Interviewer: The target is a DUF6188 family protein from Streptomyces, possibly just one domain of it.

Target sequence: MTGSREVPSALVASRVVAVAFDQQVHLTLLDTAEADEGQGPRIDAELTVEAPFRLRDGSGVWHDLAPEEGSRLAPVLDLWLCTVTAVTLEEAGTTLVMDFDDGSRLRVGPDTDWGEDGWSMWGLGTSPDIRRRPD

Starting minibinder: MSKEILEKIKKEFKEEMEKARKEYEKRKEIAKELGLEKEFEKAFFEYTNRRKEIRRKARRKVKAAA

In silico complex, binder last:
């Protein structure tokens, strides 16, 4: 999978419209601002976090979290309806860092102990390999 | 837990992940070549679910060895 090759900076200005936990953390990102004649959203994507990660909440407190930790993931719910203000790849393109308009920061990967990137993205605006969902 | 047991568990995990990745890449390339968008989407989601199961299996082994 080559999803980390491109910096996903296109995600800036998208909003977290859903947060879900199923032993992974899922953030659904949407930006309905029209950018083309196709009438679809600019961004309609899902970030999946599969490995331990760090979250700075809107109050500036850092949490060391893992996707399987159940109720300890509650601070991630505070990202709901936040807008992405910056996206960068650090550590030679392996660490995803996302900033949000409430001052939060999400930092994911790599999980070097297990040889994992720790995150993946699917959907519109995330990769040239992924097309708009067929009707 | 001994370092030896943990390293064995990690090795098995990495091997299973690599096998799953190779299967996904093969299905992805075939789907892209033939323009089969639904097969591409299916390949991706099945790969994601397989990764979840591999990770769950590794966690169980680590817990059992602790």
């Amino acid at each position: 999978m080559t999803g980390s090759r491109e910096v996903p900076s296109a995600l800036v200005a998208s909003r977290v419209v859903a947060v879900a936990f199923d032993q992974q953390v899922h953030l659904t990102l949407l930006d309905t601002a029209e950018a083309d004649e196709g009438q679809g959203p600019r961004i309609d994507a899902e970030l999946t976090v599969e490995a331990p990660f760090r979250l700075r909440d809107g109050s500036g407190v850092w949490h060391d979290l893992a996707p399987e930790e159940g109720s300890r993931l509650a601070p991630v719910l505070d990202l709901w309806l936040c807008t992405v203000t910056a996206v960068t790849l650090e550590e030679a393109g392996t660490t995803l860092v996302m900033d949000f308009d409430d001052g939060s920061r999400l930092r994911v990967g790599p999980d070097t102990d297990w040889g994992e990137d720790g995150w993946s993205m699917w959907g519109l605006g995330t990769s040239p390999d992924i097309r708009r969902r067929p009707d | 837990m001994s370092k030896e047991i943990l390293e064995k568990i990690k090795k098995e995990f990495k091997e299973e992940m690599e096998k799953a990745r190779k299967e996904y890449e093969k299905r992805k390339e075939i789907a892209k070549e033939l323009g089969l968008e639904k097969e591409f989407e299916k390949a991706f989601f099945e790969y994601t679910n397989r990764r979840k199961e591999i990770r769950r299996k590794a966690r169980r082994k680590v817990k059992a060895a602790a």

Designer: The structures and the effects of every mutation here are computed predictions, not measurements.

Interviewer: What does Glu41→Arg, in the binder's second helix, do?

Designer: The starting design has no reliable pose, so Glu41 has no known partners. Predicted affinity rises, making this the running best. Arg41 forms a salt bridge with target Asp44 and lies against target Trp122. Reversing the charge probably turns repulsion into attraction.

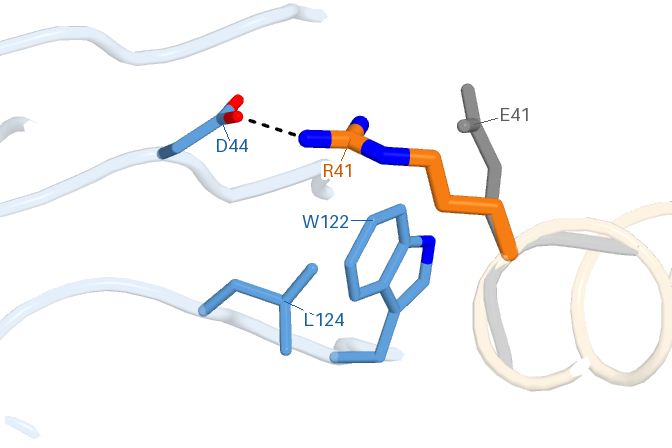
Glu41→Arg near target Asp44 and Trp122, with the old binder overlaid on the new pose (old side chain gray, new orange, target blue). Only one of the repeated predictions is pictured each time, with dashes for its possible hydrogen bonds; the text goes by what most predictions agree on, which may be fewer bonds.

Interviewer: And Arg51→Ile/Arg59→Glu?

Designer: On the same helix, Arg51 pairs with target Glu50 and Glu116, and Arg59 with target Glu68. Predicted affinity falls sharply, and no dependable pose remains. Both mutations remove positive charge facing acids, so either could be responsible.

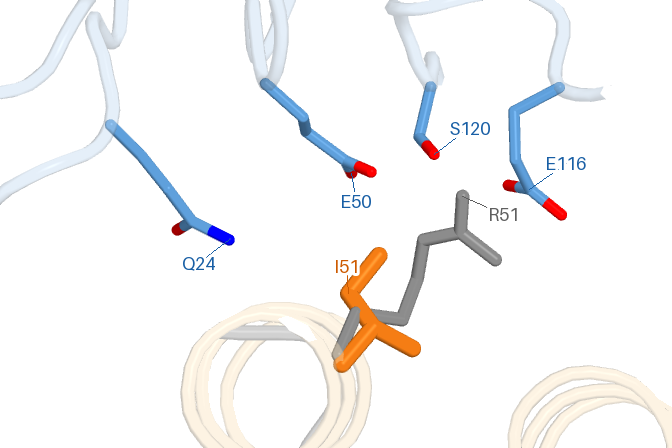
Arg51→Ile overlaid on the earlier pose, near target Glu50 and Glu116.

Interviewer: What about Glu37→Ile/Lys52→Gln?

Designer: Glu37 rests on target Leu124. Lys52 binds the side chain and backbone of target Asp22 and lies along target Gln23 and Gln24. Here predicted affinity falls. Ile37 finds no steady partner, and Gln52 keeps only the backbone hydrogen bond. The lost salt bridge may matter, though it isn't tested alone.

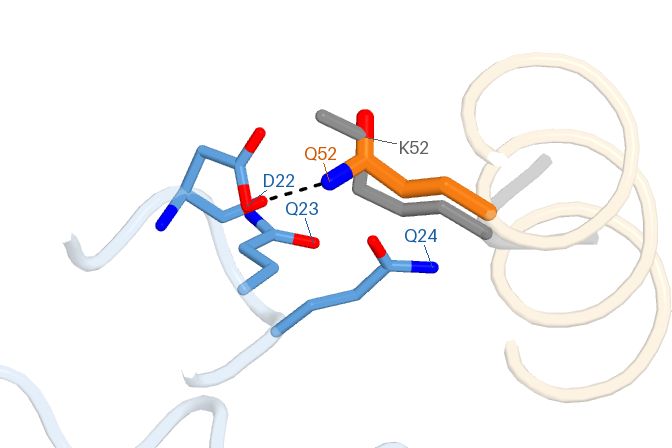
Lys52→Gln beside target Asp22, Gln23 and Gln24.

Interviewer: How does Glu29→Asn fare?

Designer: Glu29, in the first helix, makes no lasting target contact. Predicted affinity holds about level. Asn29 makes none either, and the running best stays.

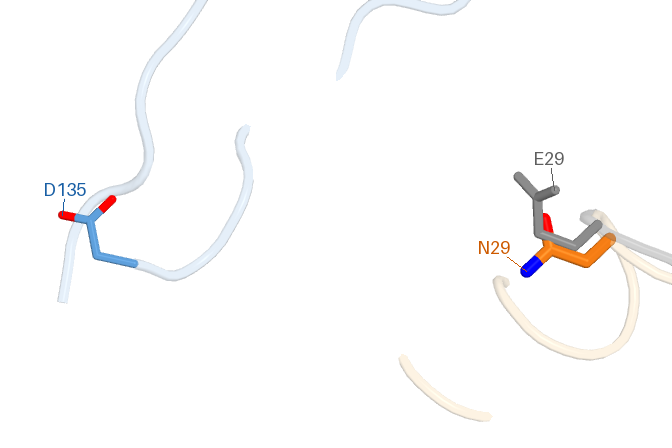
Glu29→Asn with target Asp135.

Interviewer: And Arg55→Asn?

Designer: Arg55 forms salt bridges with target Glu50 and Asp111 and hydrogen-bonds to the former's backbone. Predicted affinity falls steeply, leaving the pose uncertain. Short, neutral asparagine presumably lacks the reach and charge to link those acids.

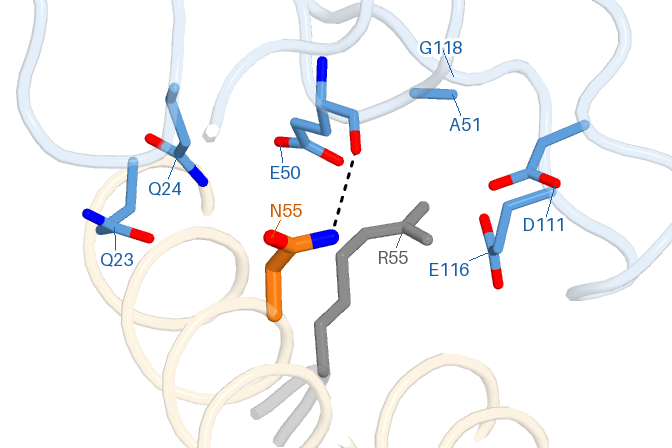
Arg55→Asn with target residues including Glu50 and Asp111.

Interviewer: What happens with Glu29→Gln/Glu37→Arg?

Designer: Glu29 has no steady partner, while Glu37 touches target Leu124. There is a fall in predicted affinity. Neither new residue engages the target. Since position 29 tolerated asparagine, losing the Leu124 contact is the likelier cause, and adding positive charge evidently doesn't always help.

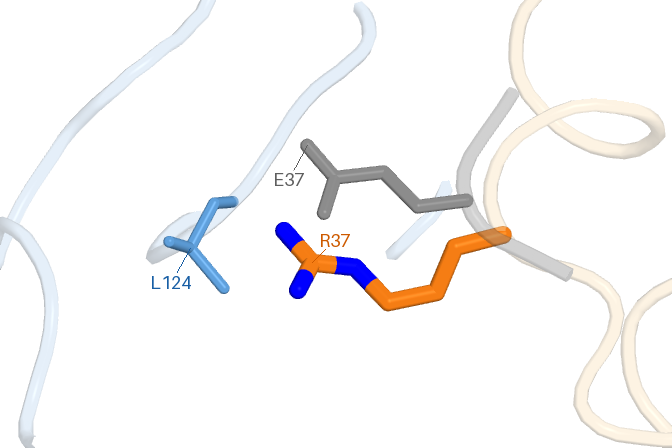
Glu37→Arg near target Leu124.

Interviewer: And Ile5→Glu/Arg41→Glu?

Designer: Ile5, in the first helix, has no regular target contact, and Arg41 holds target Asp44 and Trp122. Predicted affinity falls a long way, and the pose becomes unreliable. Undoing the first round's mutation could explain that, although Glu5 might also disturb the binder's fold.

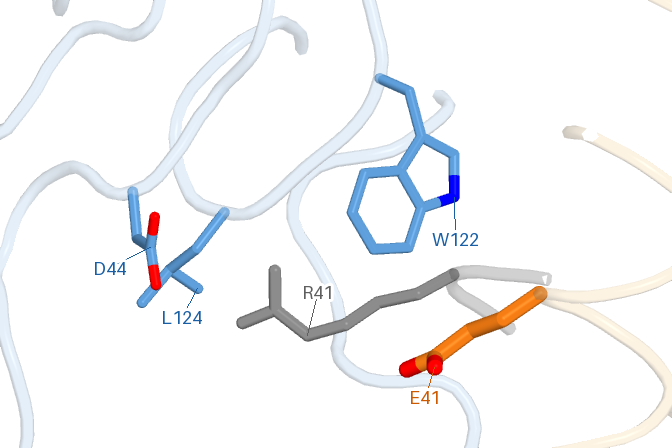
Arg41→Glu near target Asp44 and Trp122.

Interviewer: What comes of Thr48→Met/Lys52→Arg?

Designer: Binder Thr48 touches the target's own Thr48 and has a backbone hydrogen bond with target Gln24. Lys52 sits against the target loop from Asp22 to Gln24. Predicted affinity rises, and both mutations carry forward. Met48 keeps the same contacts, while Arg52 adds packing on Asp22 and a hydrogen bond to Gln24. Arginine's broader tip may suit this polar loop, but the credit can't be divided. Binder Arg55 meanwhile loses its salt bridge to target Glu50.

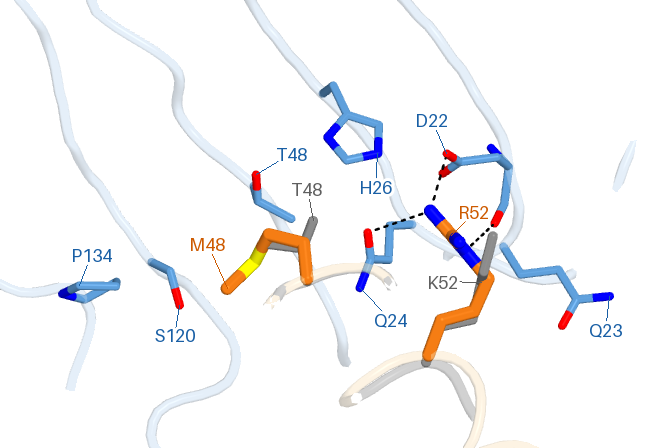
Thr48→Met/Lys52→Arg near target Asp22, Gln23, Gln24 and Thr48.

Interviewer: And Arg51→Lys/Arg52→Asn?

Designer: Arg51 spans target Glu50 and Glu116, and Arg52 grips the target's Asp22 loop. Predicted affinity falls. Lys51 pairs only with Glu50, and Asn52 keeps hydrogen bonds but forms no salt bridge. The pose shifts too, with binder Lys14 replacing Lys10 at the backbone of target Asp113. Weaker charge pairing is a plausible cause.

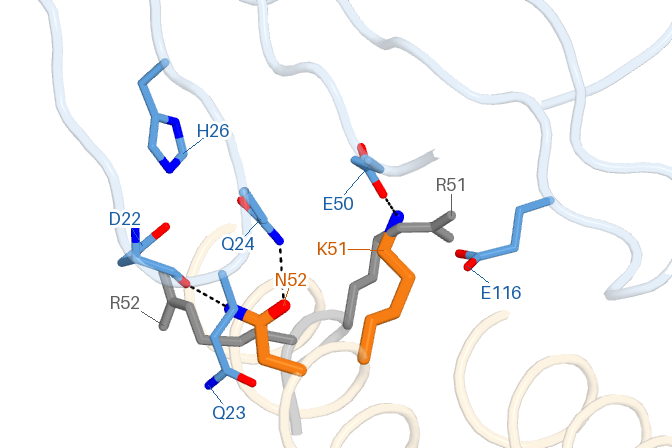
Arg51→Lys/Arg52→Asn near target Asp22, Gln24, Glu50 and Glu116.

Interviewer: How about Phe40→Asp/Arg56→Ile?

Designer: Phe40 leans on target Trp122, and Arg56 hydrogen-bonds to target Gln23. Predicted affinity rises, giving a new running best. Asp40 hydrogen-bonds to Trp122, Ile56 nestles against Gln23, and binder Phe44 gains contact with target Ser120 and Met121. Perhaps the smaller side chains let the helix settle closer, though neither is tested separately.

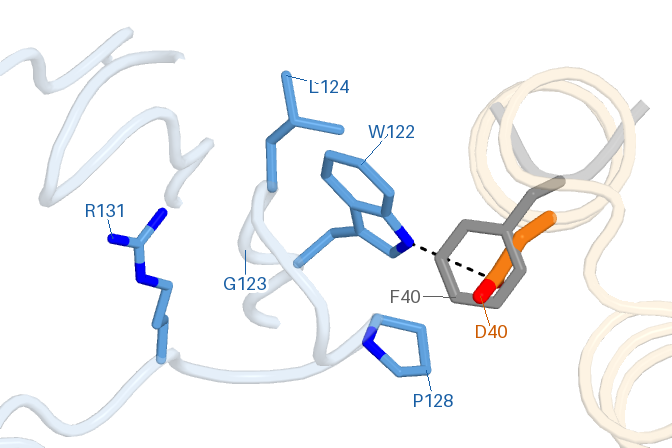
Phe40→Asp near target Trp122 and Leu124.

Interviewer: And Phe45→His?

Designer: Phe45 lies against target Glu46. With histidine, predicted affinity rises, and the mutation is kept. His45 preserves that contact and adds a hydrogen bond, so a polar ring seems the better neighbour for a carboxylate. Binder Arg41 now also pairs with Glu46, and binder Arg51 settles against target Glu116.

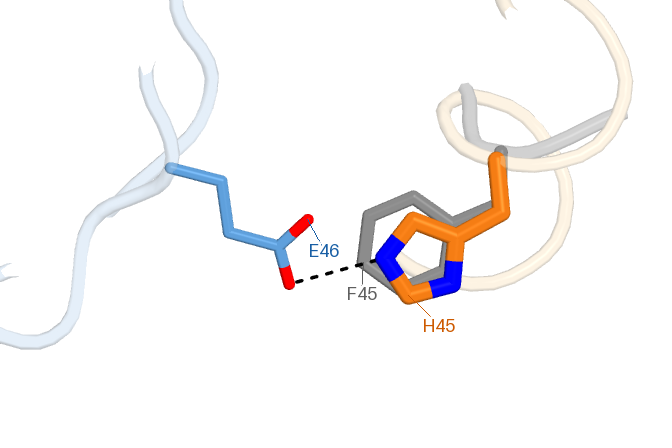
Phe45→His beside target Glu46.

Interviewer: What does Lys32→Glu/Arg59→Lys do?

Designer: Lys32, in the first helix, has no stable partner. Arg59 hydrogen-bonds to target Gln23 and touches target Glu68. Predicted affinity is essentially unchanged, so neither mutation is kept. Glu32 stays unengaged, and Lys59 forms a salt bridge with Glu68, which may offset the lost hydrogen bond.

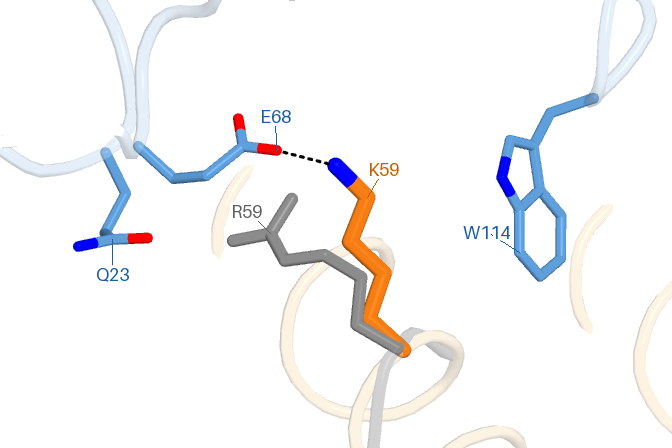
Arg59→Lys near target Gln23 and Glu68.

Interviewer: And Arg41→Glu/Arg55→Asp?

Designer: Arg41 pairs with target Asp44 and Glu46. Arg55 now pairs with both target Glu50 and Asp111, and reaches the backbone of target Asp117. Predicted affinity falls drastically, with no trustworthy pose. Each mutation points an acid at acids, so repulsion is the likely reason.

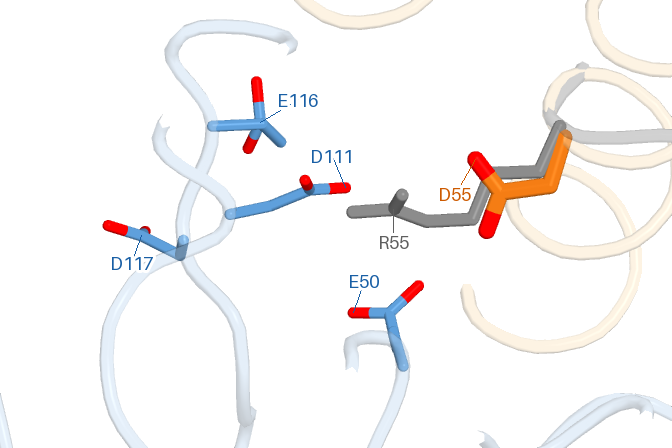
Arg55→Asp overlaid on the earlier pose, near target Glu50, Asp111 and Asp117.

Interviewer: What about Asn49→Ala?

Designer: Asn49, in the second helix, has no persistent target contact. Predicted affinity barely moves, and the running best stands. Ala49 has none either, suggesting this position contributes little.

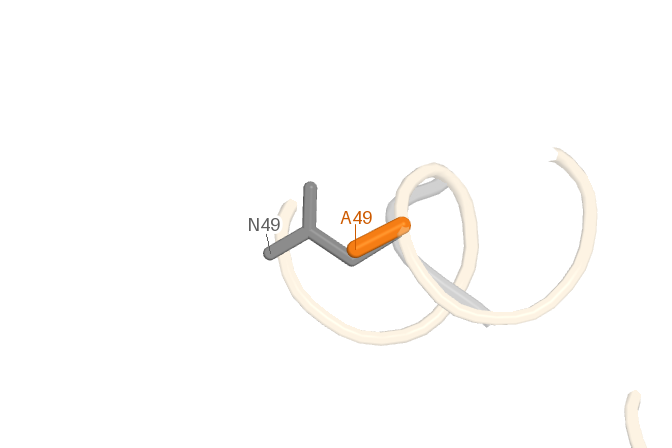
Asn49→Ala, with no target residue close enough to draw.

Interviewer: And Met48→His/Arg52→Glu?

Designer: Met48 covers target Thr48 and Ser120 and has the backbone hydrogen bond with target Gln24. Arg52 holds the target's Asp22 loop. A large fall in predicted affinity follows, and the pose is no longer clear. Glu52 probably repels Asp22, and His48's share is unknown.

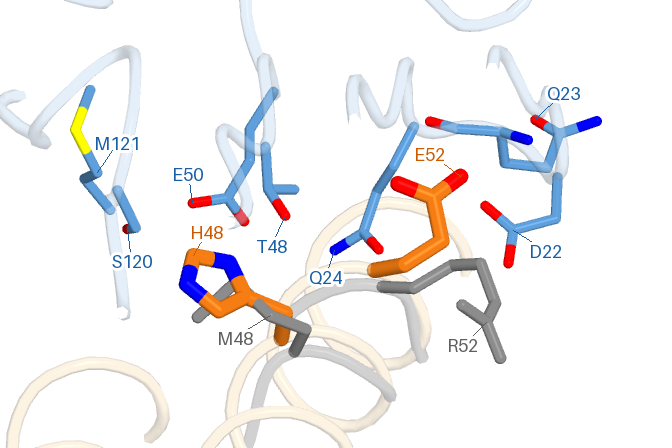
Met48→His/Arg52→Glu overlaid on the earlier pose, near target Asp22, Gln24, Thr48 and Ser120.

Interviewer: How does Arg41→Asn fare?

Designer: Arg41 links target Asp44 and Glu46 while resting on target Trp122. Predicted affinity falls heavily. Asn41 still touches Trp122, but the salt bridges vanish, and binder Arg51 and Arg55 lose contacts with target Glu116 and Asp117, respectively. Avoiding repulsion apparently isn't enough, and this position seems to need a long, positive side chain.

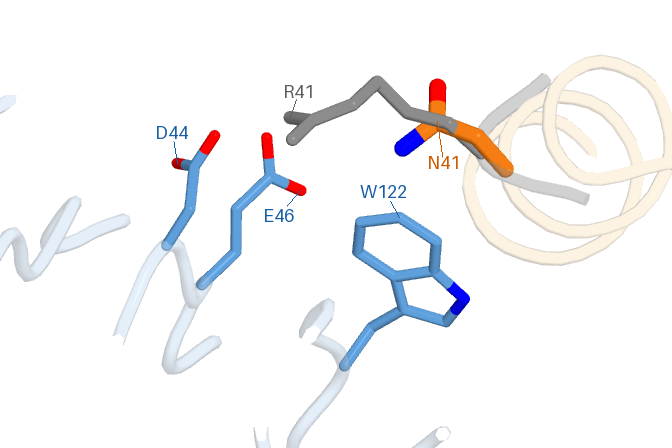
Arg41→Asn near target Asp44, Glu46 and Trp122.

Interviewer: And Phe13→Ala/Lys38→Arg?

Designer: Phe13, in the first helix, presses on target Trp114 and Glu116, while Lys38 has no steady partner. Predicted affinity falls. Ala13 touches only Trp114, and Arg38 stays unengaged. The pose shifts: binder Ile9 and Lys10 leave Trp114 as Lys14 and Arg55 move onto it, and binder Met17 leaves Glu116. The large ring probably helps seat the first helix, though its removal isn't isolated.

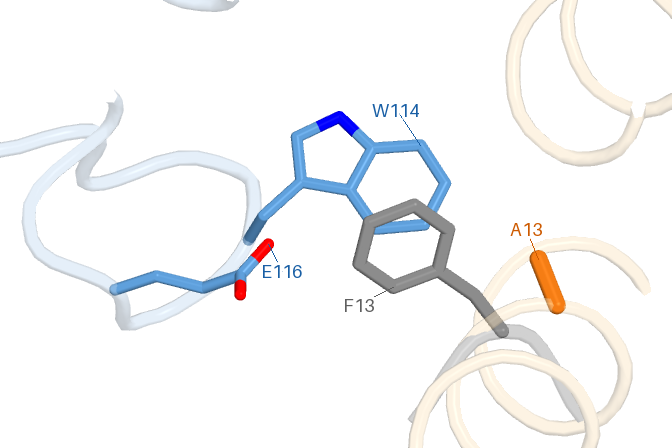
Phe13→Ala near target Trp114 and Glu116.

Interviewer: Which design comes out best overall?

Designer: The one carrying Phe40→Asp/Glu41→Arg/Phe45→His/Thr48→Met/Lys52→Arg/Arg56→Ile. Its predicted affinity is far above the start's, and its modelled interface is confident.

Final sequence: MSKEILEKIKKEFKEEMEKARKEYEKRKEIAKELGLEKEDRKAFHEYMNRRREIRIKARRKVKAAA

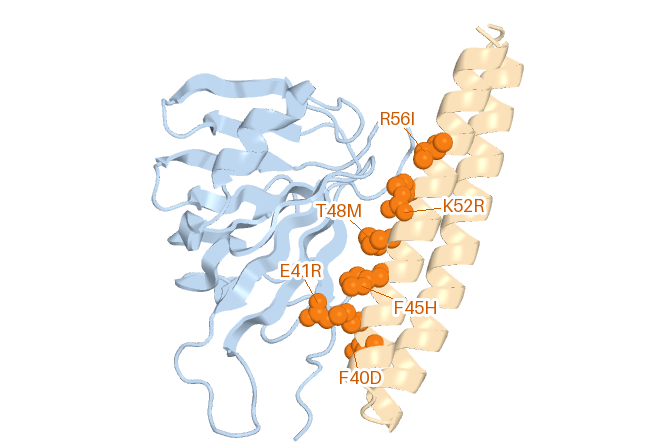
The final complex, with the target pale blue, the binder pale orange and side chains that differ from the start as orange spheres.

Interviewer: What does this target want from a binder?

Designer: The predictions favor long, positive side chains along the second helix, each facing target acids. The clearest cases are binder Arg41, against Asp44 and Glu46, and binder Arg55, against Glu50 and Asp111. Paired mutations also support binder Arg51 at Glu50 and Glu116, and binder Arg52 at Asp22. Position 59 appears to accept arginine or lysine near target Glu68.

Around these, they favor a hydrogen-bonding histidine at 45 for target Glu46. Binder Asp40 and Phe44 meet target Trp122, while binder Met48 and Ile56 supply nonpolar packing, though the mutations at 40, 48 and 56 arrived only in pairs. Target Trp114 is best served by a largely hydrophobic patch, including binder Ile9, Phe13, Ala58 and Val62.

They argue against acids or short neutral residues at the key arginine positions and, more tentatively, against shrinking binder Phe13 or replacing binder Glu37. Binder positions 29, 32 and 49 seem to matter little.